Client: The target is human inactive serine protease 54, peptidase S1 domain: VFYGPDPKEGLVSSMEFPWVVSLQDSQYTHLAFGCILSEFWVLSIASAIQNRKDIVVIVGISNMDPSKIAHTEYPVNTIIIHEDFDNNSMSNNIALLKTDTAMHFGNLVQSICFLGRMLHTPPVLQNCWVSGWNPTSATGNHMTMSVLRKIFVKDLDMCPLYKLQKTECGSHTKEETKTACLGDPGSPMMCQLQQFDLWVLRGVLNFGGETCPGLFLYTKVEDYSKWITSKAE

The starting minibinder is: MELEEYLAELRARGELLRVESVPRRSGRNRYEVVLIVVPDPETGKYEFVQILYSEDRGPVVLRNAPTYRTREAAERELERVLRRLR

A model of the two together, with the target as the first chain:
Amino acid sequence: VFYGPDPKEGLVSSMEFPWVVSLQDSQYTHLAFGCILSEFWVLSIASAIQNRKDIVVIVGISNMDPSKIAHTEYPVNTIIIHEDFDNNSMSNNIALLKTDTAMHFGNLVQSICFLGRMLHTPPVLQNCWVSGWNPTSATGNHMTMSVLRKIFVKDLDMCPLYKLQKTECGSHTKEETKTACLGDPGSPMMCQLQQFDLWVLRGVLNFGGETCPGLFLYTKVEDYSKWITSKAE
Amino acid sequence: MELEEYLAELRARGELLRVESVPRRSGRNRYEVVLIVVPDPETGKYEFVQILYSEDRGPVVLRNAPTYRTREAAERELERVLRRLR
Repeated sequence: VFYGPDPKEGLVSSMEFPWVVSLQDSQYTHLAFGCILSEFWVLSIASAIQNRKDIVVIVGISNMDPSKIAHTEYPVNTIIIHEDFDNNSMSNNIALLKTDTAMHFGNLVQSICFLGRMLHTPPVLQNCWVSGWNPTSATGNHMTMSVLRKIFVKDLDMCPLYKLQKTECGSHTKEETKTACLGDPGSPMMCQLQQFDLWVLRGVLNFGGETCPGLFLYTKVEDYSKWITSKAE
Repeated sequence: MELEEYLAELRARGELLRVESVPRRSGRNRYEVVLIVVPDPETGKYEFVQILYSEDRGPVVLRNAPTYRTREAAERELERVLRRLR
């Protein structure tokens, strides 16, 4: 039971995943997750933010209980939607957001690296996780905004959801739970390099499957590495 | 072969403004983290680049999102990462 007797495997502690942020509107309604790439730059999906003007980045969200943490927020002054984003197909569903001031890094707030260069042999990625708000039930798909969860996922070599270039599939495994719900849009999919103790950003969640456990699509960040570095000046 | 080609590309890209190397271990595996700052001649800005490598696996190049407007900014990022590795 995923939300049952083992909360450590389903919940994110304050020292885990310090690069996950909440993107919120001017009334502090959560729009999407994102991840910190550098002091000024956050990566997320285009579909959730394309028509927004007033976005704030909420950092240090590994415990979103307002009584237990002080939220630090950073207004966004620049939103860059991928030029080829197609809202109908959700192709090129990726966006960059620049904060007004540099985000202050510490134990709760850090950036994540991504693979920006093809090697002669691709590195092996293991132990992949996505994050999202805590699911309430498989039948309801209602999320509370108070606590982040982490969900173990597998990266699939062959994508049965064969729709989009530069997207790939992950799956929630049976071993996670039969009642596991999807990660939220824009949530980073984070994996470890096999021979190094280092987290790298694999993708950002595009859509989850309607079933839990099930399949989800993510935008593969590696395929956008040049776009990111050229746009995030 | 790929390692040598990659190193040649790094040298051909220009001046190395800062280079630091830190030995690391993950269980029984030994590897090295090489941190560099290089200019980006196309933009006039600076890159901070991390290279992880060992004899068994060859180099893995990691990128941070931005180029940096100043050399000092790229070197501050290098120093921040270096402190975490040590």

Consultant: Every verdict on binding here comes from assessing predicted structures, so neither structures nor outcomes are measured.

Client: What does E2->N do in the binder?

Consultant: It is predicted to be tolerated, with no real change. E2, in a loop, only grazes target H120, and asparagine finds no lasting partner. The binder shifts its pose, and the starting design stays.

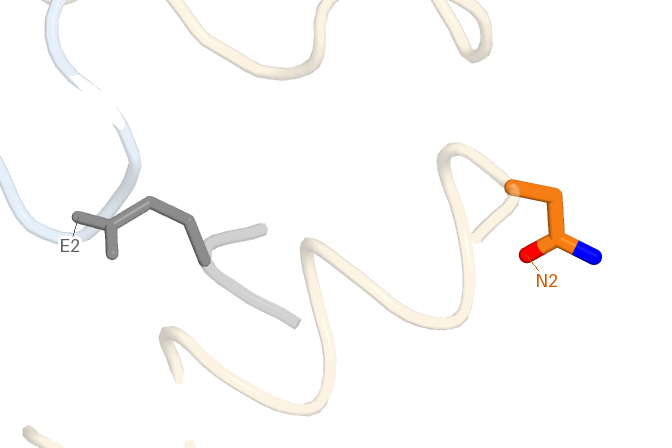
E2->N, with the old binder laid onto the new pose, the old side chain gray and the new one orange; target residues, blue in close-ups, are too distant to appear here. These views use one predicted model apiece and draw its polar contacts as dashes; the discussion ignores those that don't recur across predictions.

Client: And V61->F?

Consultant: The prediction is that it is tolerated. Valine on strand 4 brushes the target loop around G116. Phenylalanine rests against target R117 and L119, and its backbone hydrogen-bonds to that of G116. The closer contact brings no clear gain, so valine stays.

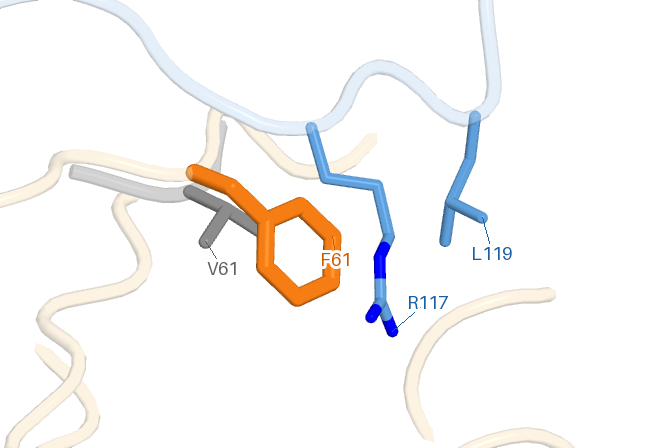
V61->F beside target R117 and L119.

Client: What about E2->Y/Y6->Q?

Consultant: This pair is predicted to be damaging and is dropped. Binder E2 only skims target H120, and Y6 on helix 1 has no stable contact, yet the new design cannot be placed reliably. The contacts don't explain why.

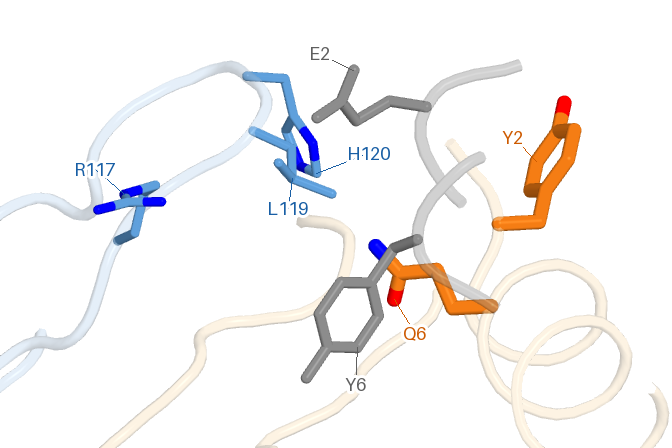
E2->Y/Y6->Q with target R117, L119 and H120.

Client: How does T67->S fare?

Consultant: It is predicted to be strongly advantageous and gives the best design so far. Threonine in this loop hardly reaches target A232 and E233. Serine makes backbone-to-backbone hydrogen bonds with target T229 and A232, and its hydroxyl bonds to the T229 backbone. Nearby, binder R69 gains a salt bridge to target E233. Serine keeps threonine's hydroxyl without the methyl group, which may let the loop settle closer to the end of the target helix.

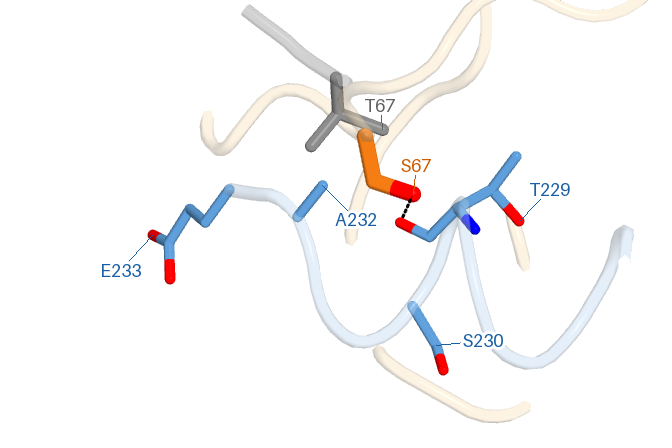
T67->S with target T229, S230, A232 and E233.

Client: With S67 in place, what about R63->M/N64->H?

Consultant: That is predicted to be probably damaging, so it isn't kept. Methionine preserves arginine's backbone bond to target F114 and its packing against F114 and G116. Histidine trades asparagine's faint contacts around target C113 for target V1, and binder K45 loses its salt bridge to target E233. Neither loop replacement can be blamed alone.

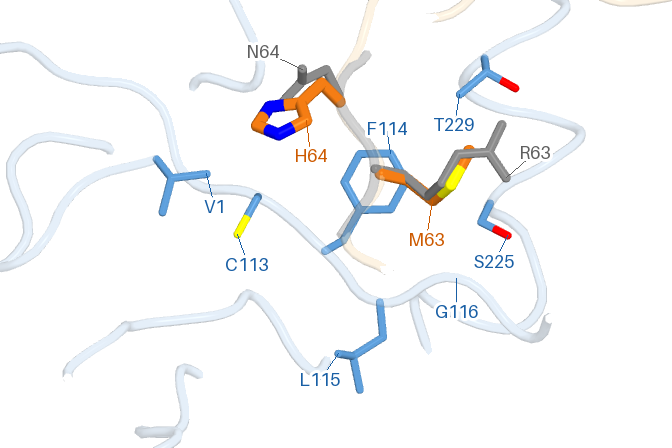
R63->M/N64->H with target residues including V1, C113, F114 and G116.

Client: And R69->P?

Consultant: It comes out as tolerated in the prediction, without a gain, so arginine stays. Proline gives up this loop's salt bridge to target E233, while binder M1 gains backbone bonds to target L119 and H120. The bridge may be dispensable, or its loss offset.

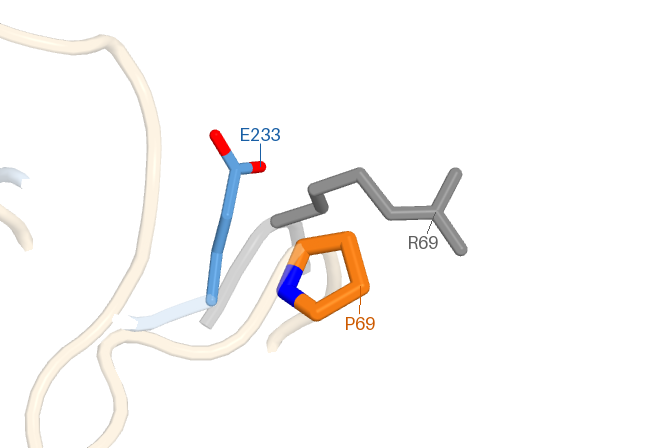
R69->P beside target E233.

Client: What happens with K45->N/V61->Y?

Consultant: The design is predicted to be damaging and is set aside. Asparagine on strand 3 lacks the charge for lysine's salt bridge to target E233. Tyrosine keeps valine's backbone bond to target G116 and contact with L119, but leans on M118 instead of G116. Binder S67 also loses its backbone-to-backbone bond with target T229. Either replacement could be responsible.

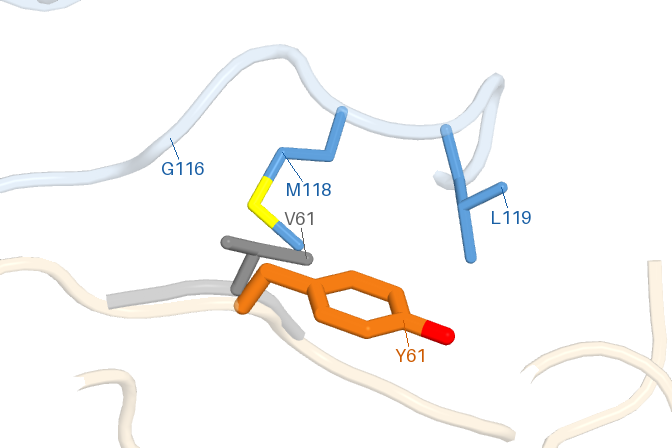
V61->Y with target G116, M118 and L119.

Client: What about N29->S?

Consultant: Serine is predicted to be tolerated, making little difference, and isn't adopted. Asparagine on strand 2 lies against target Q195, which the shorter serine scarcely reaches. That contact seems to matter little.

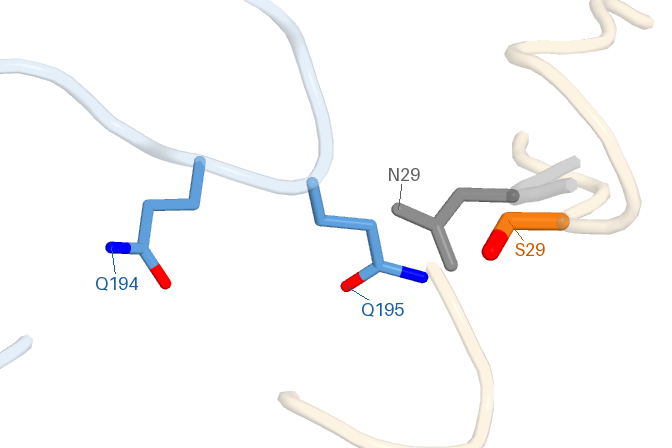
N29->S near target Q194 and Q195.

Client: And E32->R/A65->P?

Consultant: Together they are predicted to be advantageous, and both enter the best design so far. Position 32 on strand 2 has no persistent target contact with either residue. In the loop, alanine touches target L37, whereas proline nestles against L37, W41, I228 and A232 and makes a backbone hydrogen bond to S38. Binder N64 also gains bonds to the backbones of target L37 and I112. The ring plausibly fills a hydrophobic patch and stiffens the loop, though this design cannot separate the replacements.

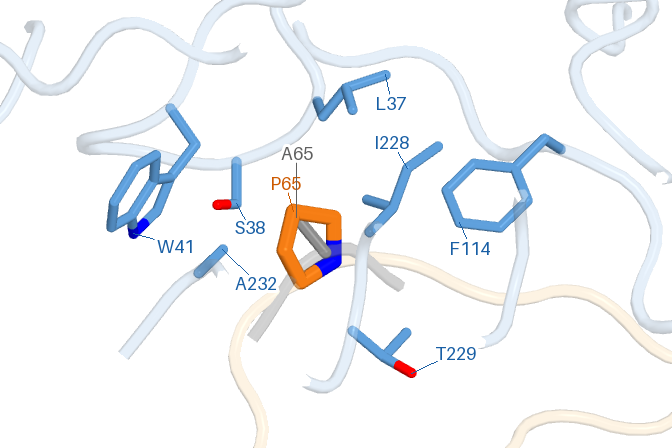
A65->P with target residues including L37, S38, W41, I228 and A232.

Client: How about M1->T/L62->M?

Consultant: The predictions call this tolerated but no better, so neither is kept. Threonine loses the packing and backbone bond that binder M1 has with target L119. On strand 4, methionine extends leucine's contact with target C113 to L198 and V200. The effects may cancel, or both may be small.

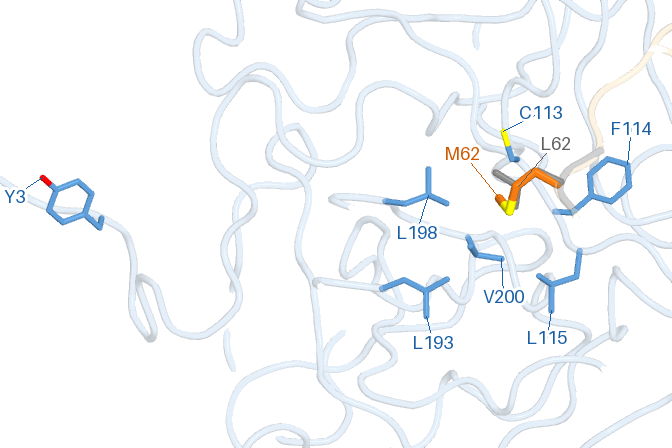
L62->M with target residues including C113, L198 and V200.

Client: What does D40->Y do?

Consultant: It is predicted to be tolerated, leaving the best design so far unchanged. Aspartate on strand 2 forms a salt bridge with target K226. Tyrosine instead hydrogen-bonds to that residue's backbone and rests on target S230, perhaps compensating for the lost charge pairing.

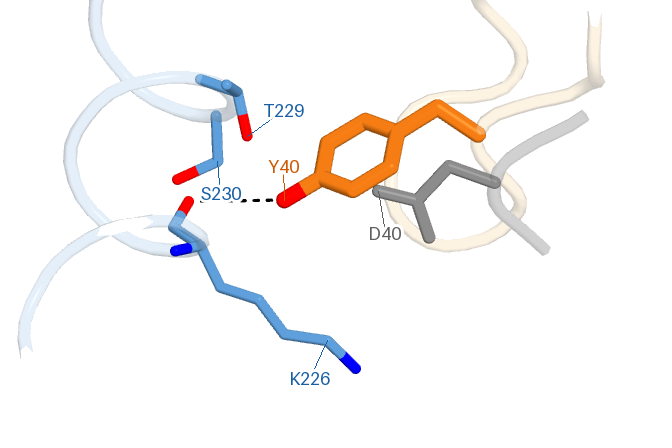
D40->Y with target K226, T229 and S230.

Client: And N64->V/R84->M?

Consultant: This pair is predicted to be severely damaging and is discarded. Asparagine hydrogen-bonds to the backbones of target L37 and I112, which valine's side chain cannot do. The binder moves, placing valine against target F114, G116 and T229. Position 84 on helix 2 has no regular contact before or after. The lost bonds may contribute, but neither replacement is isolated.

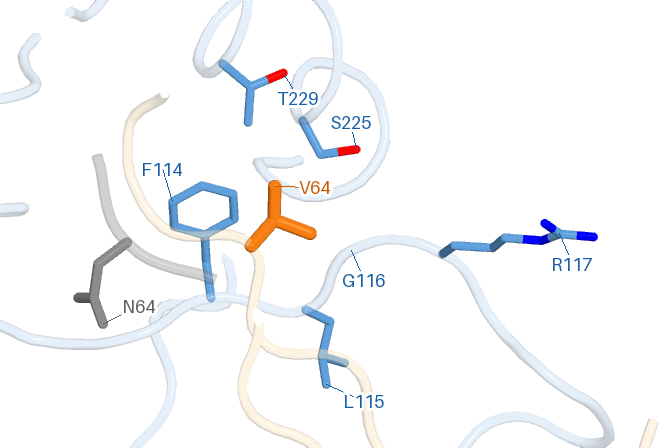
N64->V, with the old binder laid onto the new pose, near target residues including F114, G116 and T229.

Client: What about E47->V/Q50->I?

Consultant: Strongly damaging is the prediction, so neither carries forward. On strand 3, E47 just brushes target T229, while Q50 and both new residues lack stable target contacts. Yet the pose changes, and binder D40 and E42 lose their salt bridges to target K226. The effect may be indirect, since the local contacts don't account for it.

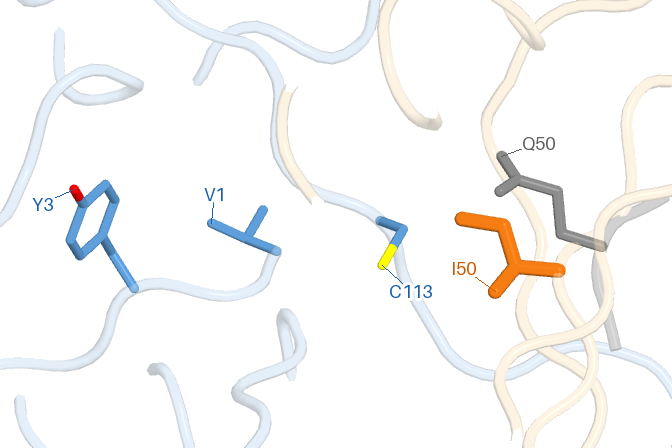
Q50->I with target V1, Y3 and C113.

Client: And E47->D?

Consultant: This replacement is predicted to be advantageous and joins the best design so far. Aspartate keeps the negative charge on a shorter side chain and loses the faint contact with target T229. Elsewhere, binder Y31 takes over from binder S26 in hydrogen-bonding to the backbone of target F196. No direct contact explains the gain.

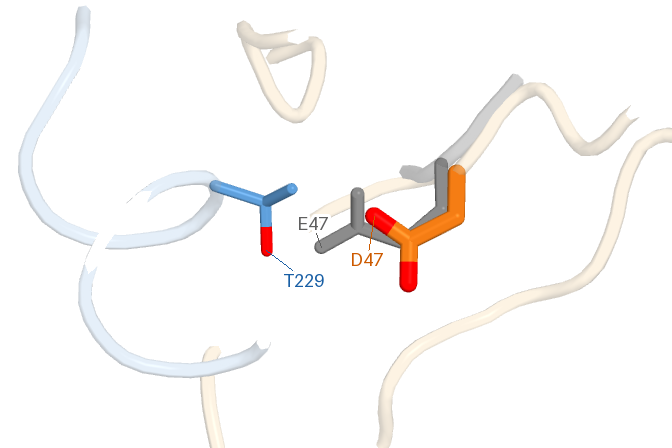
E47->D near target T229.

Client: How does L62->F fare?

Consultant: It is predicted to be highly damaging, and leucine stays. Leucine sits against target C113 and L198, while with phenylalanine no dependable pose emerges. Since flexible methionine is tolerated here alongside M1->T, the site may lack room for a rigid aromatic ring.

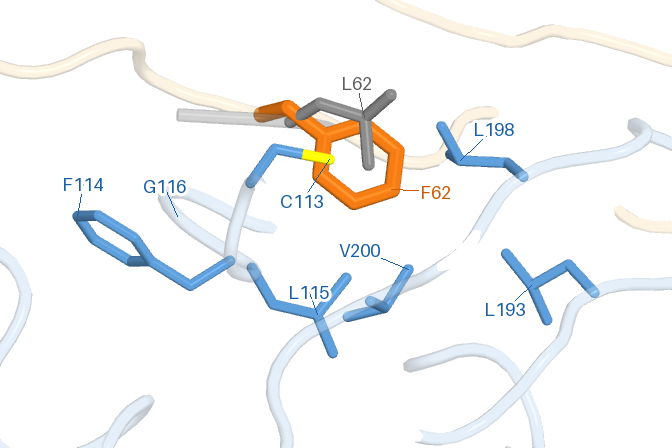
L62->F with target residues including C113, L193, L198 and V200.

Client: What about P65->F/R84->Y?

Consultant: The combination is predicted to be very damaging and isn't retained. Phenylalanine covers proline's hydrophobic patch and adds target W41 and T229, but the backbone bond to target S38 disappears. Tyrosine swaps arginine's light touch on target Q110 for packing and a hydrogen bond with target Y3. Added contact evidently need not help, though the loss can't be assigned to either replacement.

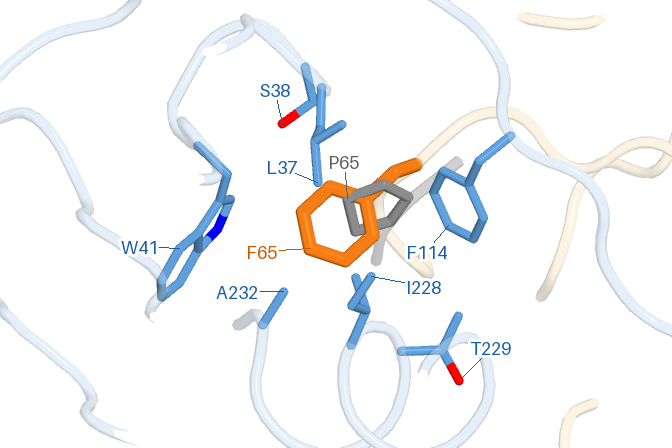
P65->F with target residues including L37, S38, W41 and F114.

Client: And R57->H/N64->I?

Consultant: These are predicted to be tolerated, with no gain to carry forward. Histidine keeps arginine's loop contact with target Q195 and adds F196. Isoleucine stays against target C113 but loses asparagine's bonds to the L37 and I112 backbones. Those bonds therefore seem dispensable here, and their loss alone is unlikely to explain N64->V/R84->M.

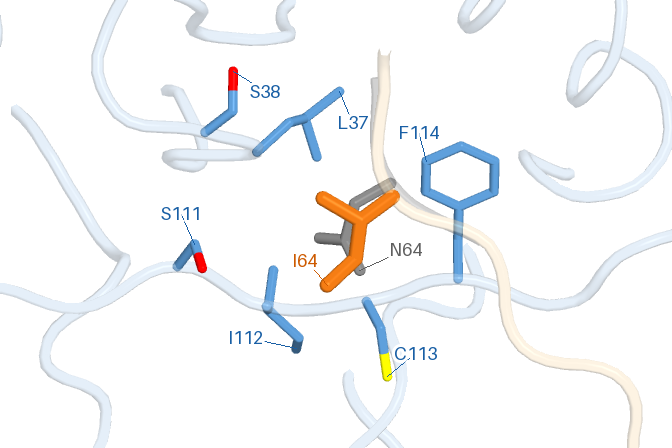
N64->I with target residues including L37, I112 and C113.

Client: What does P65->A do?

Consultant: Returning to alanine is predicted to be strongly damaging, so proline stays. Alanine still touches target L37, F114 and I228, but loses A232 and the backbone bond to S38. With binder R32 unchanged, this isolates proline's contribution, which plausibly comes from its compact ring and constrained backbone.

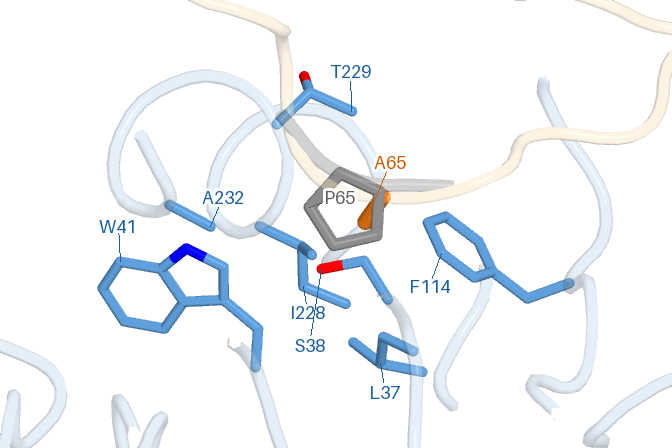
P65->A with target residues including L37, S38, F114, I228 and A232.

Client: Which design is best overall?

Consultant: The one carrying E32->R/E47->D/A65->P/T67->S. That set is predicted to be strongly advantageous over the start, with a confidently modelled interface. Its sequence is: MELEEYLAELRARGELLRVESVPRRSGRNRYRVVLIVVPDPETGKYDFVQILYSEDRGPVVLRNPPSYRTREAAERELERVLRRLR

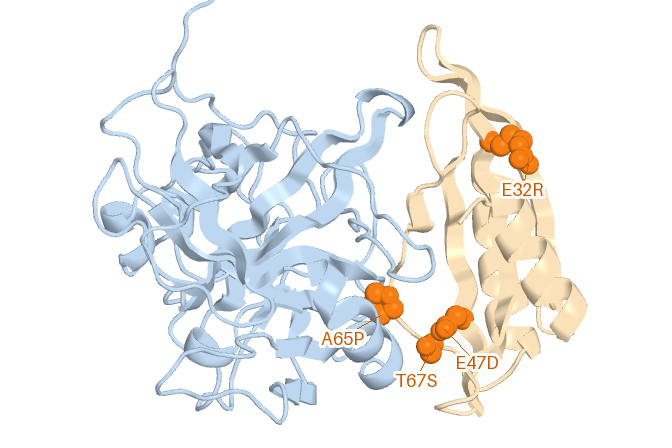
The final complex, with the target pale blue, the binder pale orange and side chains that differ from the start as orange spheres.

Client: So what does this target want from a binder?

Consultant: The predictions favor a strand and loop running along target C113 to L119, with binder V61 and R63 bonding backbone to backbone with target G116 and F114. Position 61 takes valine or phenylalanine, and 62 suits leucine or methionine against target C113 and L198. The clearest preferences are proline at 65, on the hydrophobic patch of target L37, F114, I228 and A232, and serine at 67, bonding to the backbone of target T229. Aspartate is favored at 47, for unclear reasons.

Around that core, binder S26, Y31 and L52 meet target F196, and acidic D40 and E42 pair with target K226, although those salt bridges appear replaceable.

The predictions argue against phenylalanine at 62 and alanine at 65. They also disfavor E2->Y/Y6->Q, K45->N/V61->Y, N64->V/R84->M, E47->V/Q50->I, P65->F/R84->Y and probably R63->M/N64->H, but only as pairs. Overall, they favor compact side chains that bring the binder's loop close to the target over added bulk.